# A strand-and-helix minibinder for a mycobacterial AMP-dependent synthetase/ligase domain

The target is an AMP-dependent synthetase/ligase domain-containing protein from Mycobacterium, and the chain used here may be only one domain of it. Enzymes of this family use ATP to activate carboxylic acids. The binder is a minibinder of 66 residues. Everything below, structures and binding outcomes alike, was computed by a prediction model; none of it was measured in a laboratory.

Target sequence: MVETSISDLLCERASLQPNDTAFTFIDYERDWNGVAETLTWSQLYRRTVNAARALQHCGATGDRAVIMAPQGLDYIVAFLGALHAGQVAVPLGGVSDERVDSVLRDASPTVILTTSSAAETVAGYVKSQSGRPVPSVVEVDLLDLDTQAASGAGGQNRPELAYLQYTSGSTRQPAGVMGSQRNLLANFGQIMSDFCAEYGGSPRRTPPSCRGCRFITTWV

Starting binder sequence: EERVKISSARITDDGTVIISNGGENKSILAFIAAILLALLSAKFEKDSEKFDKLASKIDKFLKSLQ

Modelled complex:
């Protein structure tokens, strides 16, 4: 049975609206007035496919790809590229995310996706992971992502997966409140998985159902 | 015109997503949710109650984590 994936949705959008803007990222950390950067749907798809090809040289289908980068357009390309490559996307909130050590230990990634600005910090975390295979560190912004893709392959006929790991906050809380927060995080993962799986919002009679991106959540 | 707002991300009526690193909450969950909602918006009519309800649920959940 063939299911529509996030990668298939991206490919379709790039075909129908190649020159329309998909994403605008406004960077207030570079300039307090905000610096806008954009990608059209065709640019996003091209970069996604090329990033996926780079990932397939570093790891196999089903491997975990941790994303440890500043939020921005490169992050979007890294996330979608991991899904397109058939790898499990493991997004982190940034390079200084307090969960880094536990996520690297738990996910045992074969590749870490980052940017050149963050690569030195990422290398530091990788070196601290003694006793484990060393993941490849890929600097997405240094890849040649704008080449005309040699493969026009769309998404894959398998579920695209994302893995989300949570830690308790730094503030002491009653046990009941902590349980409620865990339930909310699990609900977010379920909501996103259900939304991605419910392609088009139609009853099951409609042939394709979107497998989308499924979230696997753990409380650590 | 802005159709949906989740944290510092906005999805316009024409399906464009505007994301920034401004504001108080730079949640990776909000960032990922915005990416996924943008890609899925083409499969829902912009006036779909289902899409709006999902976006509202996600926004409420993300705000409760703050």
């Amino acid at each position: 049975m063939v299911e529509t994936s996030i990668s298939d949705l991206l490919c379709e959008r790039a075909s129908l609206q190649p020159n329309d803007t998909a994403f605008t990222f406004i960077d207030y950390e570079r300039d307090w007035n905000g610096v806008a950067e954009t990608l059209t749907w065709s640019q996003l798809y091209r970069r996604t496919v090329n990033a996926a090809r780079a990932l397939q040289h570093c790891g196999a289908t089903g491997d975990r790809a941790v994303i440890m980068a500043p939020q921005g357009l490169d992050y979007i390309v890294a996330f979608l590229g991991a899904l397109h490559a058939g790898q499990v996307a493991v997004p982190l909130g940034g390079v200084s995310d307090e969960r880094v050590d536990s996520v690297l230990r738990d996910a045992s990634p074969t590749v870490i996706l980052t940017t050149s600005s963050a690569a030195e910090t990422v290398a530091g975390y990788v070196k601290s992971q003694s006793g484990r295979p060393v993941p490849s560190v890929v600097e997405v912004d240094l890849l040649d992502l704008d080449t005309q893709a040699a493969s026009g392959a769309g998404g894959q006929n398998r579920p695209e997966l994302a893995y989300l790991q949570y830690t308790s906050g730094s503030t002491r809380q009653p046990a009941g409140v902590m349980g409620s927060q865990r339930n909310l995080l699990a609900n977010f993962g379920q909501i996103m998985s259900d939304f991605c799986a419910e392609y088009g919002g139609s009853p099951r009679r409609t042939p394709p159902s979107c497998r989308g991106c499924r979230f696997i959540t753990t409380w650590v | 015109e802005e159709r949906v707002k989740i944290s510092s991300a906005r999805i316009t009526d024409d399906g464009t997503v505007i994301i920034s690193n401004g504001g108080e909450n730079k949640s990776i969950l909000a960032f990922i949710a915005a990416i996924l909602l943008a890609l899925l918006s083409a499969k829902f009519e912009k006036d779909s109650e289902k899409f709006d309800k999902l976006a509202s649920k996600i926004d409420k959940f993300l705000k409760s984590l703050q």

The site on the target combines an exposed strand, A22 to D27, with greasy helix surfaces on either side. One helix contributes L9, L10, E12 and R13, another Y75, I76, F79 and L80, and a third region L184, L185, F188, M192 and F195. In the starting model, the binder's strand (residues 16 to 20) pairs with the target's strand through backbone hydrogen bonds. Its first helix (28 to 43) lies across the greasy surfaces, and its second helix (50 to 61) reaches the region around F188 and F195.

1. The first variant changes L to A at position 29, near the start of the binder's first helix, where the leucine rests against the target's L164 and F188. What's the effect of this replacement on predicted binding to the target? Negative. The alanine keeps no lasting contact with the target, and the modelled pose shifts. A likely reason is size: a methyl group is too short to fill the space leucine held. The starting design remains the best design so far.

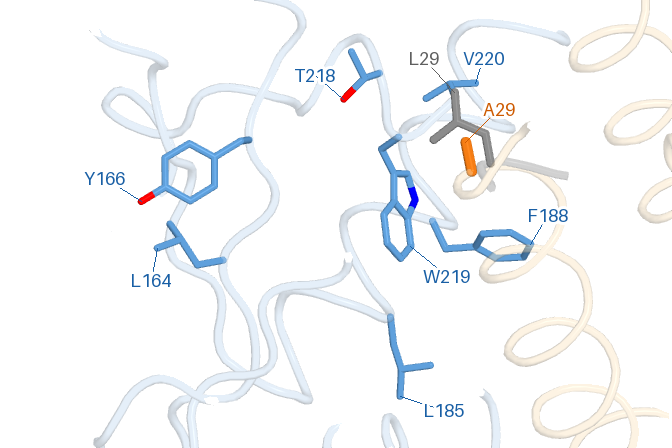
L to A at position 29 of the binder, with the old side chain in gray, the new one in orange and target residues including L164, L185 and F188 in blue. Dashes in these pictures mark polar contacts in a single prediction; the discussion ignores those that don't recur across predictions.

2. Next to it, I28 sits in a pocket lined by the target's Y75, P91, L92 and G93, and this variant changes I to Q at position 28. I'd be much obliged if you could tell me whether it improves the binder's predicted affinity for the target. No, predicted affinity drops, and by a lot. The model no longer settles on a clear placement for the binder. Glutamine's polar amide is probably a poor match for such a greasy pocket. The replacement is not kept.

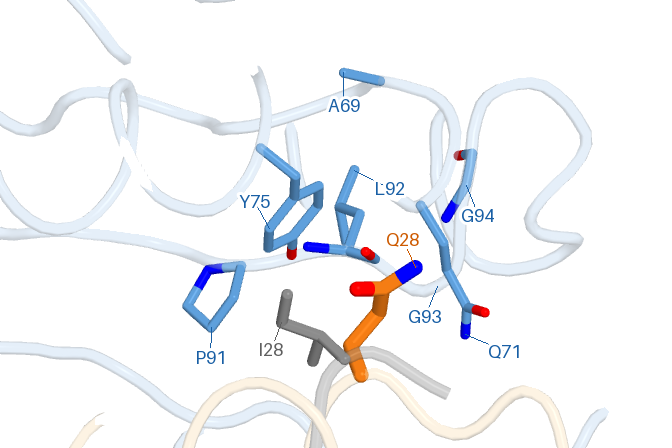
I to Q at position 28 of the binder, beside the target's Y75, P91, L92 and G93.

3. S27 lies in the loop just before the first helix and only grazes the target's Q71. The variant here is S to V at position 27. Is it predicted to be a stronger binder than the best design so far? No, it is far weaker, and again the model finds no reliable placement. Valine swaps a small polar side chain for a greasy one, but the serine made so little contact that the interface doesn't explain so large a fall. The serine stays.

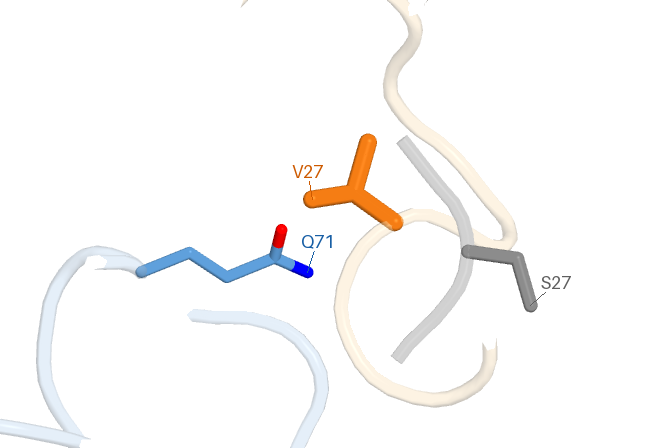
S to V at position 27 of the binder, laid onto the earlier design's pose, near the target's Q71.

4. Further along the first helix, L39 is nestled among the target's L10, W41 and L80. This variant puts R in place of L at position 39. What does that do to predicted binding? It weakens it severely, and the binder loses any dependable position on the target. The likely problem is a long, positively charged side chain where the surroundings are greasy. The best design so far is unchanged.

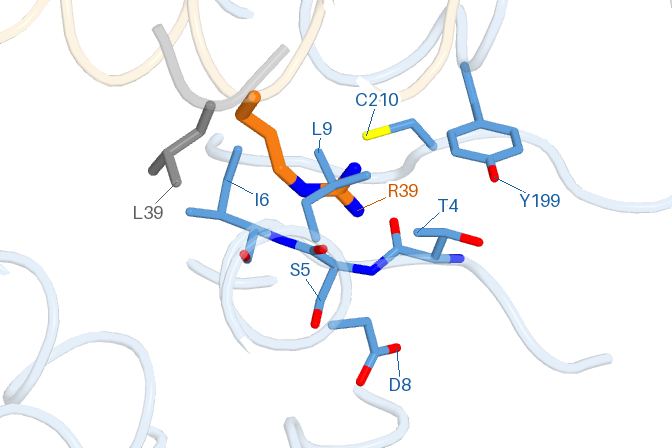
L to R at position 39 of the binder, laid onto the earlier design's pose, with target residues including I6, L9 and Y199.

5. The neighbouring L40 touches the target's L9 and F195. If we swap in the L to E variant at position 40, is the binder predicted to hold onto the target any differently? Yes, it loses hold. The pose shifts, and the glutamate ends up against the target's L185 and F188 instead. Elsewhere, the hydrogen bond from the side chain of T16 to the backbone of the target's T21 disappears. A negative charge among greasy residues is the probable cost. The leucine is retained.

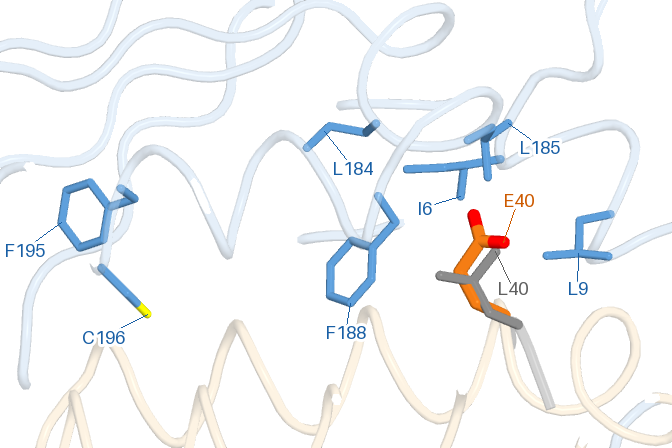
L to E at position 40 of the binder, with the target's L9, L185, F188 and F195.

6. On the binder's second helix, F51 leans on the target's F195, and this variant changes F to M at position 51. Is it predicted to bind the target less well than the best design so far? Yes, less well. The methionine makes no lasting contact, the pose shifts, and the salt bridge between the binder's K26 and the target's E29 is lost. Losing an aromatic ring that faced another may be part of it, though the shift makes the cause hard to isolate. The design carried forward is still the starting one.

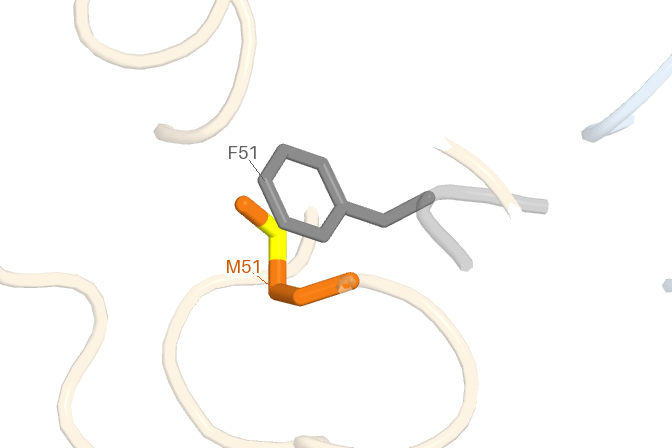
F to M at position 51 of the binder, with the old binder laid onto the new pose and no target residue close enough to be drawn.

7. Now to the binder's strand, where T16 packs against the target's T21 and its side chain hydrogen-bonds to that residue's backbone. The variant is T to S at position 16. What's the effect on predicted binding? Positive. The serine still packs against T21, but the hydrogen bond is no longer seen, and the binder's K43 loses its contact with the target's Y199. The listed contacts therefore don't explain the gain. This replacement is kept, and the design with S16 becomes the best so far.

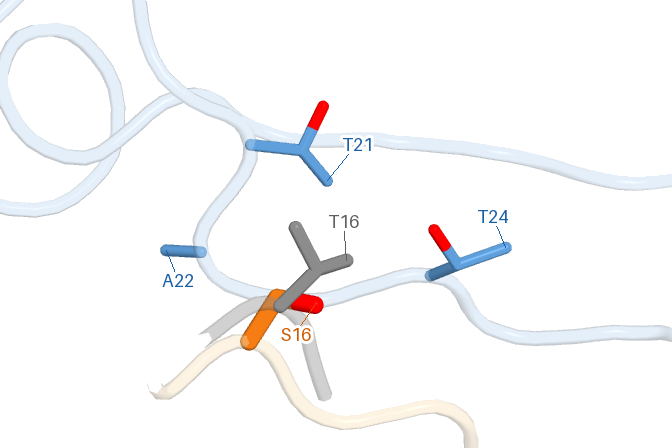
T to S at position 16 of the binder, with the target's T21, A22 and T24.

8. In the middle of the first helix, A38 touches the target's F23 with its side chain, while its backbone hydrogen-bonds to the target's R13. This variant changes A to G at position 38, on top of S16. I'd be glad to know whether it improves the binder's predicted affinity for the target. Yes, predicted affinity improves. The backbone hydrogen bond to R13 remains, and the contact with F23 goes along with the methyl group. Again, the contacts show a loss and no gain, so the reason stays open. G38 joins S16 in the best design so far.

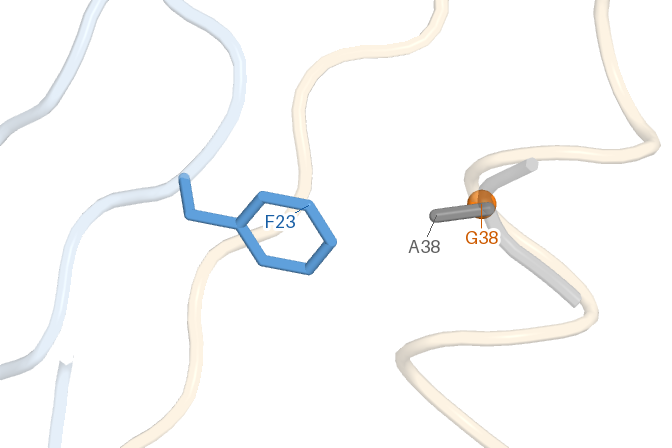
A to G at position 38 of the binder, beside the target's F23.

9. At the end of the first helix, K43 packs against the target's L9 and forms a salt bridge with its E12. The variant reverses the charge, K to E at position 43. Is it predicted to be a stronger binder than the best design so far? No, it is weaker. The glutamate still rests on L9 but now sits close to E12, and several hydrogen bonds from the binder to the target's R13 are lost. Two negative charges near each other probably repel. The lysine stays.

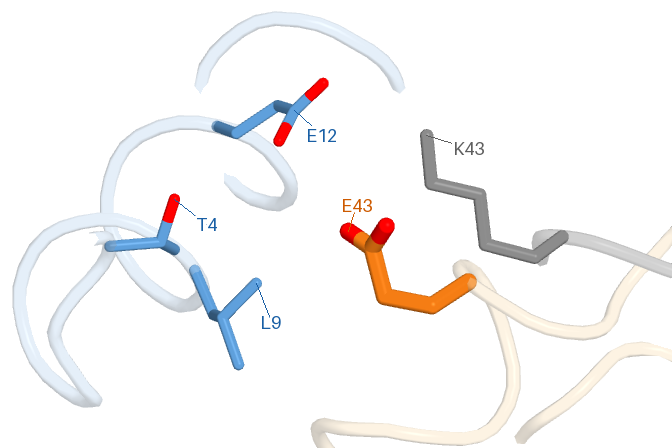
K to E at position 43 of the binder, with the target's T4, L9 and E12.

10. L54, on the second helix, packs against the target's F195. Here the variant is L to N at position 54. What does it do to predicted binding? It weakens it greatly. The asparagine finds no lasting contact, the pose shifts, and the hydrogen bonds to the target's R13 disappear, even as the binder's L37 and L40 move against F188. A short polar side chain is likely a poor replacement for leucine beside a phenylalanine. The best design so far is not altered.

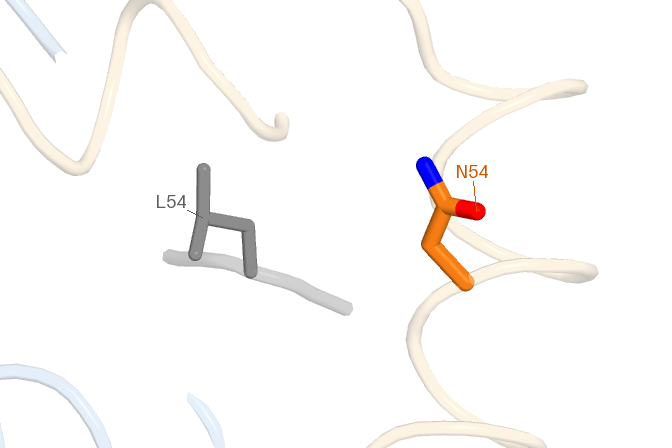
L to N at position 54 of the binder, with the old binder laid onto the new pose and no target residue close enough to be drawn.

11. G22 is in the loop after the binder's strand and comes only just within reach of the target's Y28. The variant is G to N at position 22. If we swap it in, is the binder predicted to hold onto the target any differently? Not really; about the same as before. The asparagine does pack against Y28, but that added contact brings no visible benefit. The glycine is kept.

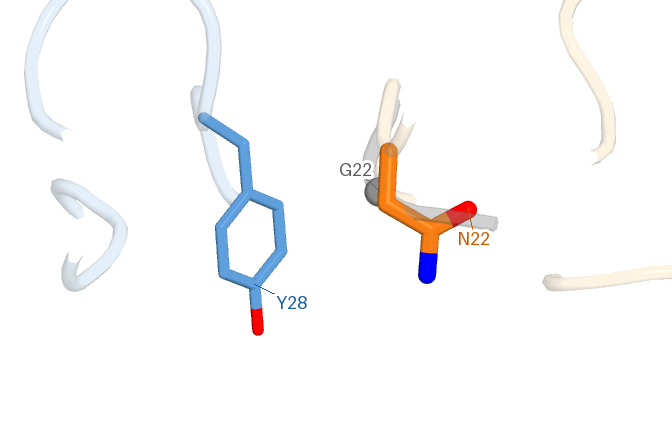
G to N at position 22 of the binder, beside the target's Y28.

12. S8 sits in a binder loop with no lasting contact to the target, and this variant changes S to N at position 8. Is it predicted to bind the target less well than the best design so far? No, about as well. The asparagine makes no lasting contact either, which fits a position away from the interface. The serine remains.

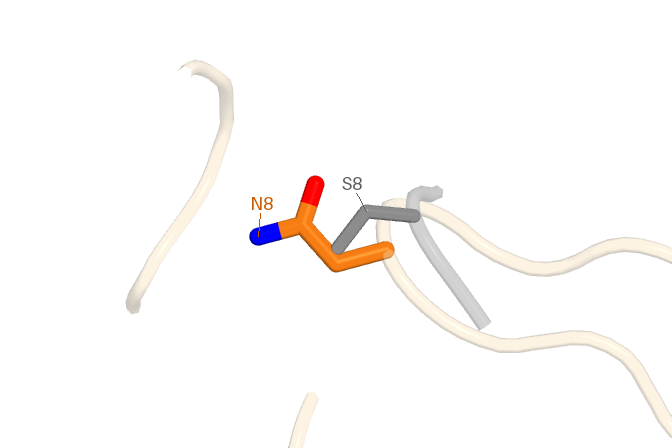
S to N at position 8 of the binder, with no target residue close enough to be drawn.

13. Back on the first helix, F31 packs against the target's Q71, Y75 and I76. The variant is F to Q at position 31. What's the effect on predicted binding? Negative, and strongly so. The glutamine only skims the same area, the pose shifts, and the contact between the binder's I19 and the target's F23 is lost. Glutamine probably can't replace the broad greasy face of a phenyl ring. The phenylalanine stays.

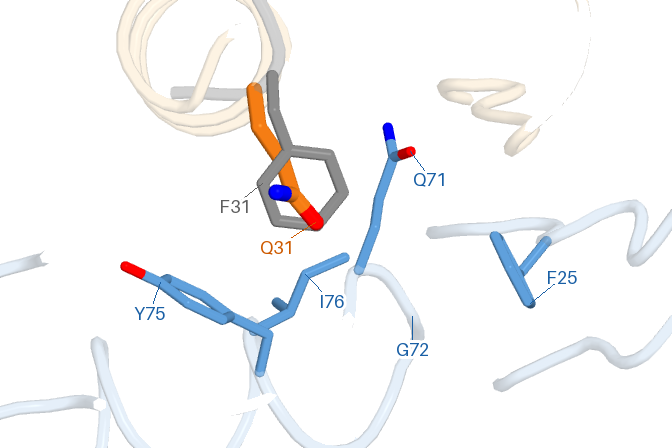
F to Q at position 31 of the binder, with the target's Q71, G72, Y75 and I76.

14. K50 opens the second helix and, in the best design so far, lightly brushes the target's Y199. The variant is K to Q at position 50. Does it improve the binder's predicted affinity for the target? No, predicted affinity is steady. The glutamine packs against Y199 and hydrogen-bonds to it, yet the extra contact doesn't show in the outcome. The lysine is kept.

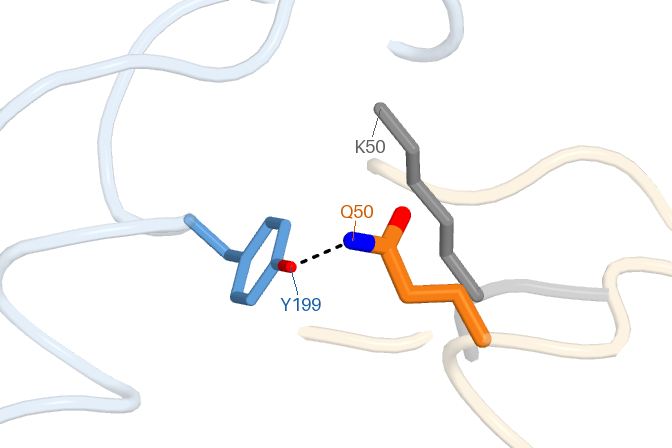
K to Q at position 50 of the binder, beside the target's Y199.

15. Near the end of the second helix, F61 packs against the target's L184 and F188, and this variant changes F to L at position 61. Is it predicted to be a stronger binder than the best design so far? No, the two are about equivalent. The leucine keeps L184 but gives up F188, while the binder's K50 gains a salt bridge with the target's E198. Leucine is smaller but still greasy, which may be enough here. The phenylalanine is retained.

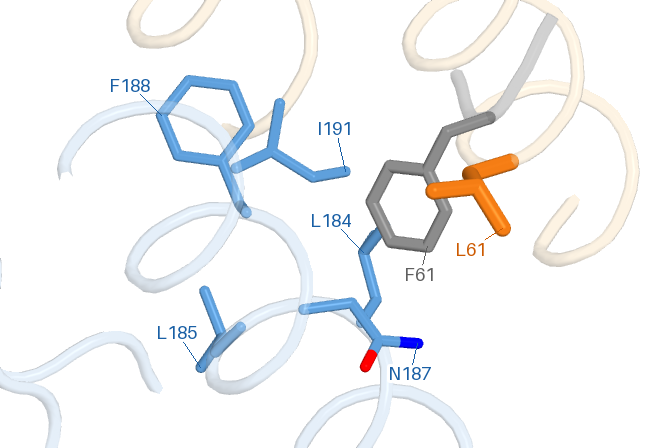
F to L at position 61 of the binder, with the target's L184, L185 and F188.

The overall best is therefore the starting design with two replacements, T to S at position 16 and A to G at position 38. Each was a plain predicted gain when added, and the finished design is predicted to bind far better than the start.

Final binder sequence: EERVKISSARITDDGSVIISNGGENKSILAFIAAILLGLLSAKFEKDSEKFDKLASKIDKFLKSLQ

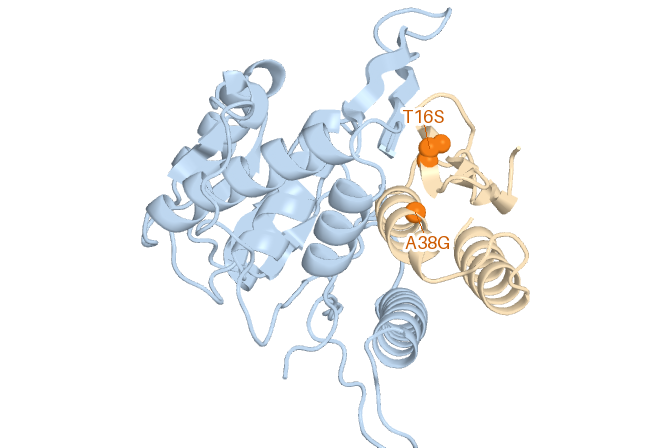
The whole final complex, with the target in pale blue, the binder in pale orange, and S16 and G38 as orange spheres.

What does this target want from a binder? The predictions favor a strand that pairs with the target's A22, T24 and I26, followed by a helix with a continuous greasy face. On that helix, position 28 wants a greasy side chain for the pocket around Y75 and P91, position 29 something larger than alanine, and position 31 a broad aromatic ring rather than a polar amide. Positions 39 and 40 favor leucine over the charged residues tried there. At position 43, a positive charge suits the target's E12 and a negative one does not.

The second helix is predicted to need leucine rather than asparagine at position 54, while position 61 accepts either phenylalanine or leucine. Phenylalanine is favored over methionine at position 51, although its contact with F195 is not among those of the final model. Serine at position 16 and glycine at position 38 are favored for reasons the contacts don't reveal, and so is keeping serine at position 27. Positions 8, 22 and 50 tolerate the changes tried, and at 22 and 50 a new contact alone brought no predicted gain. Above all, the predictions advise against putting polar or charged side chains into the greasy heart of this interface.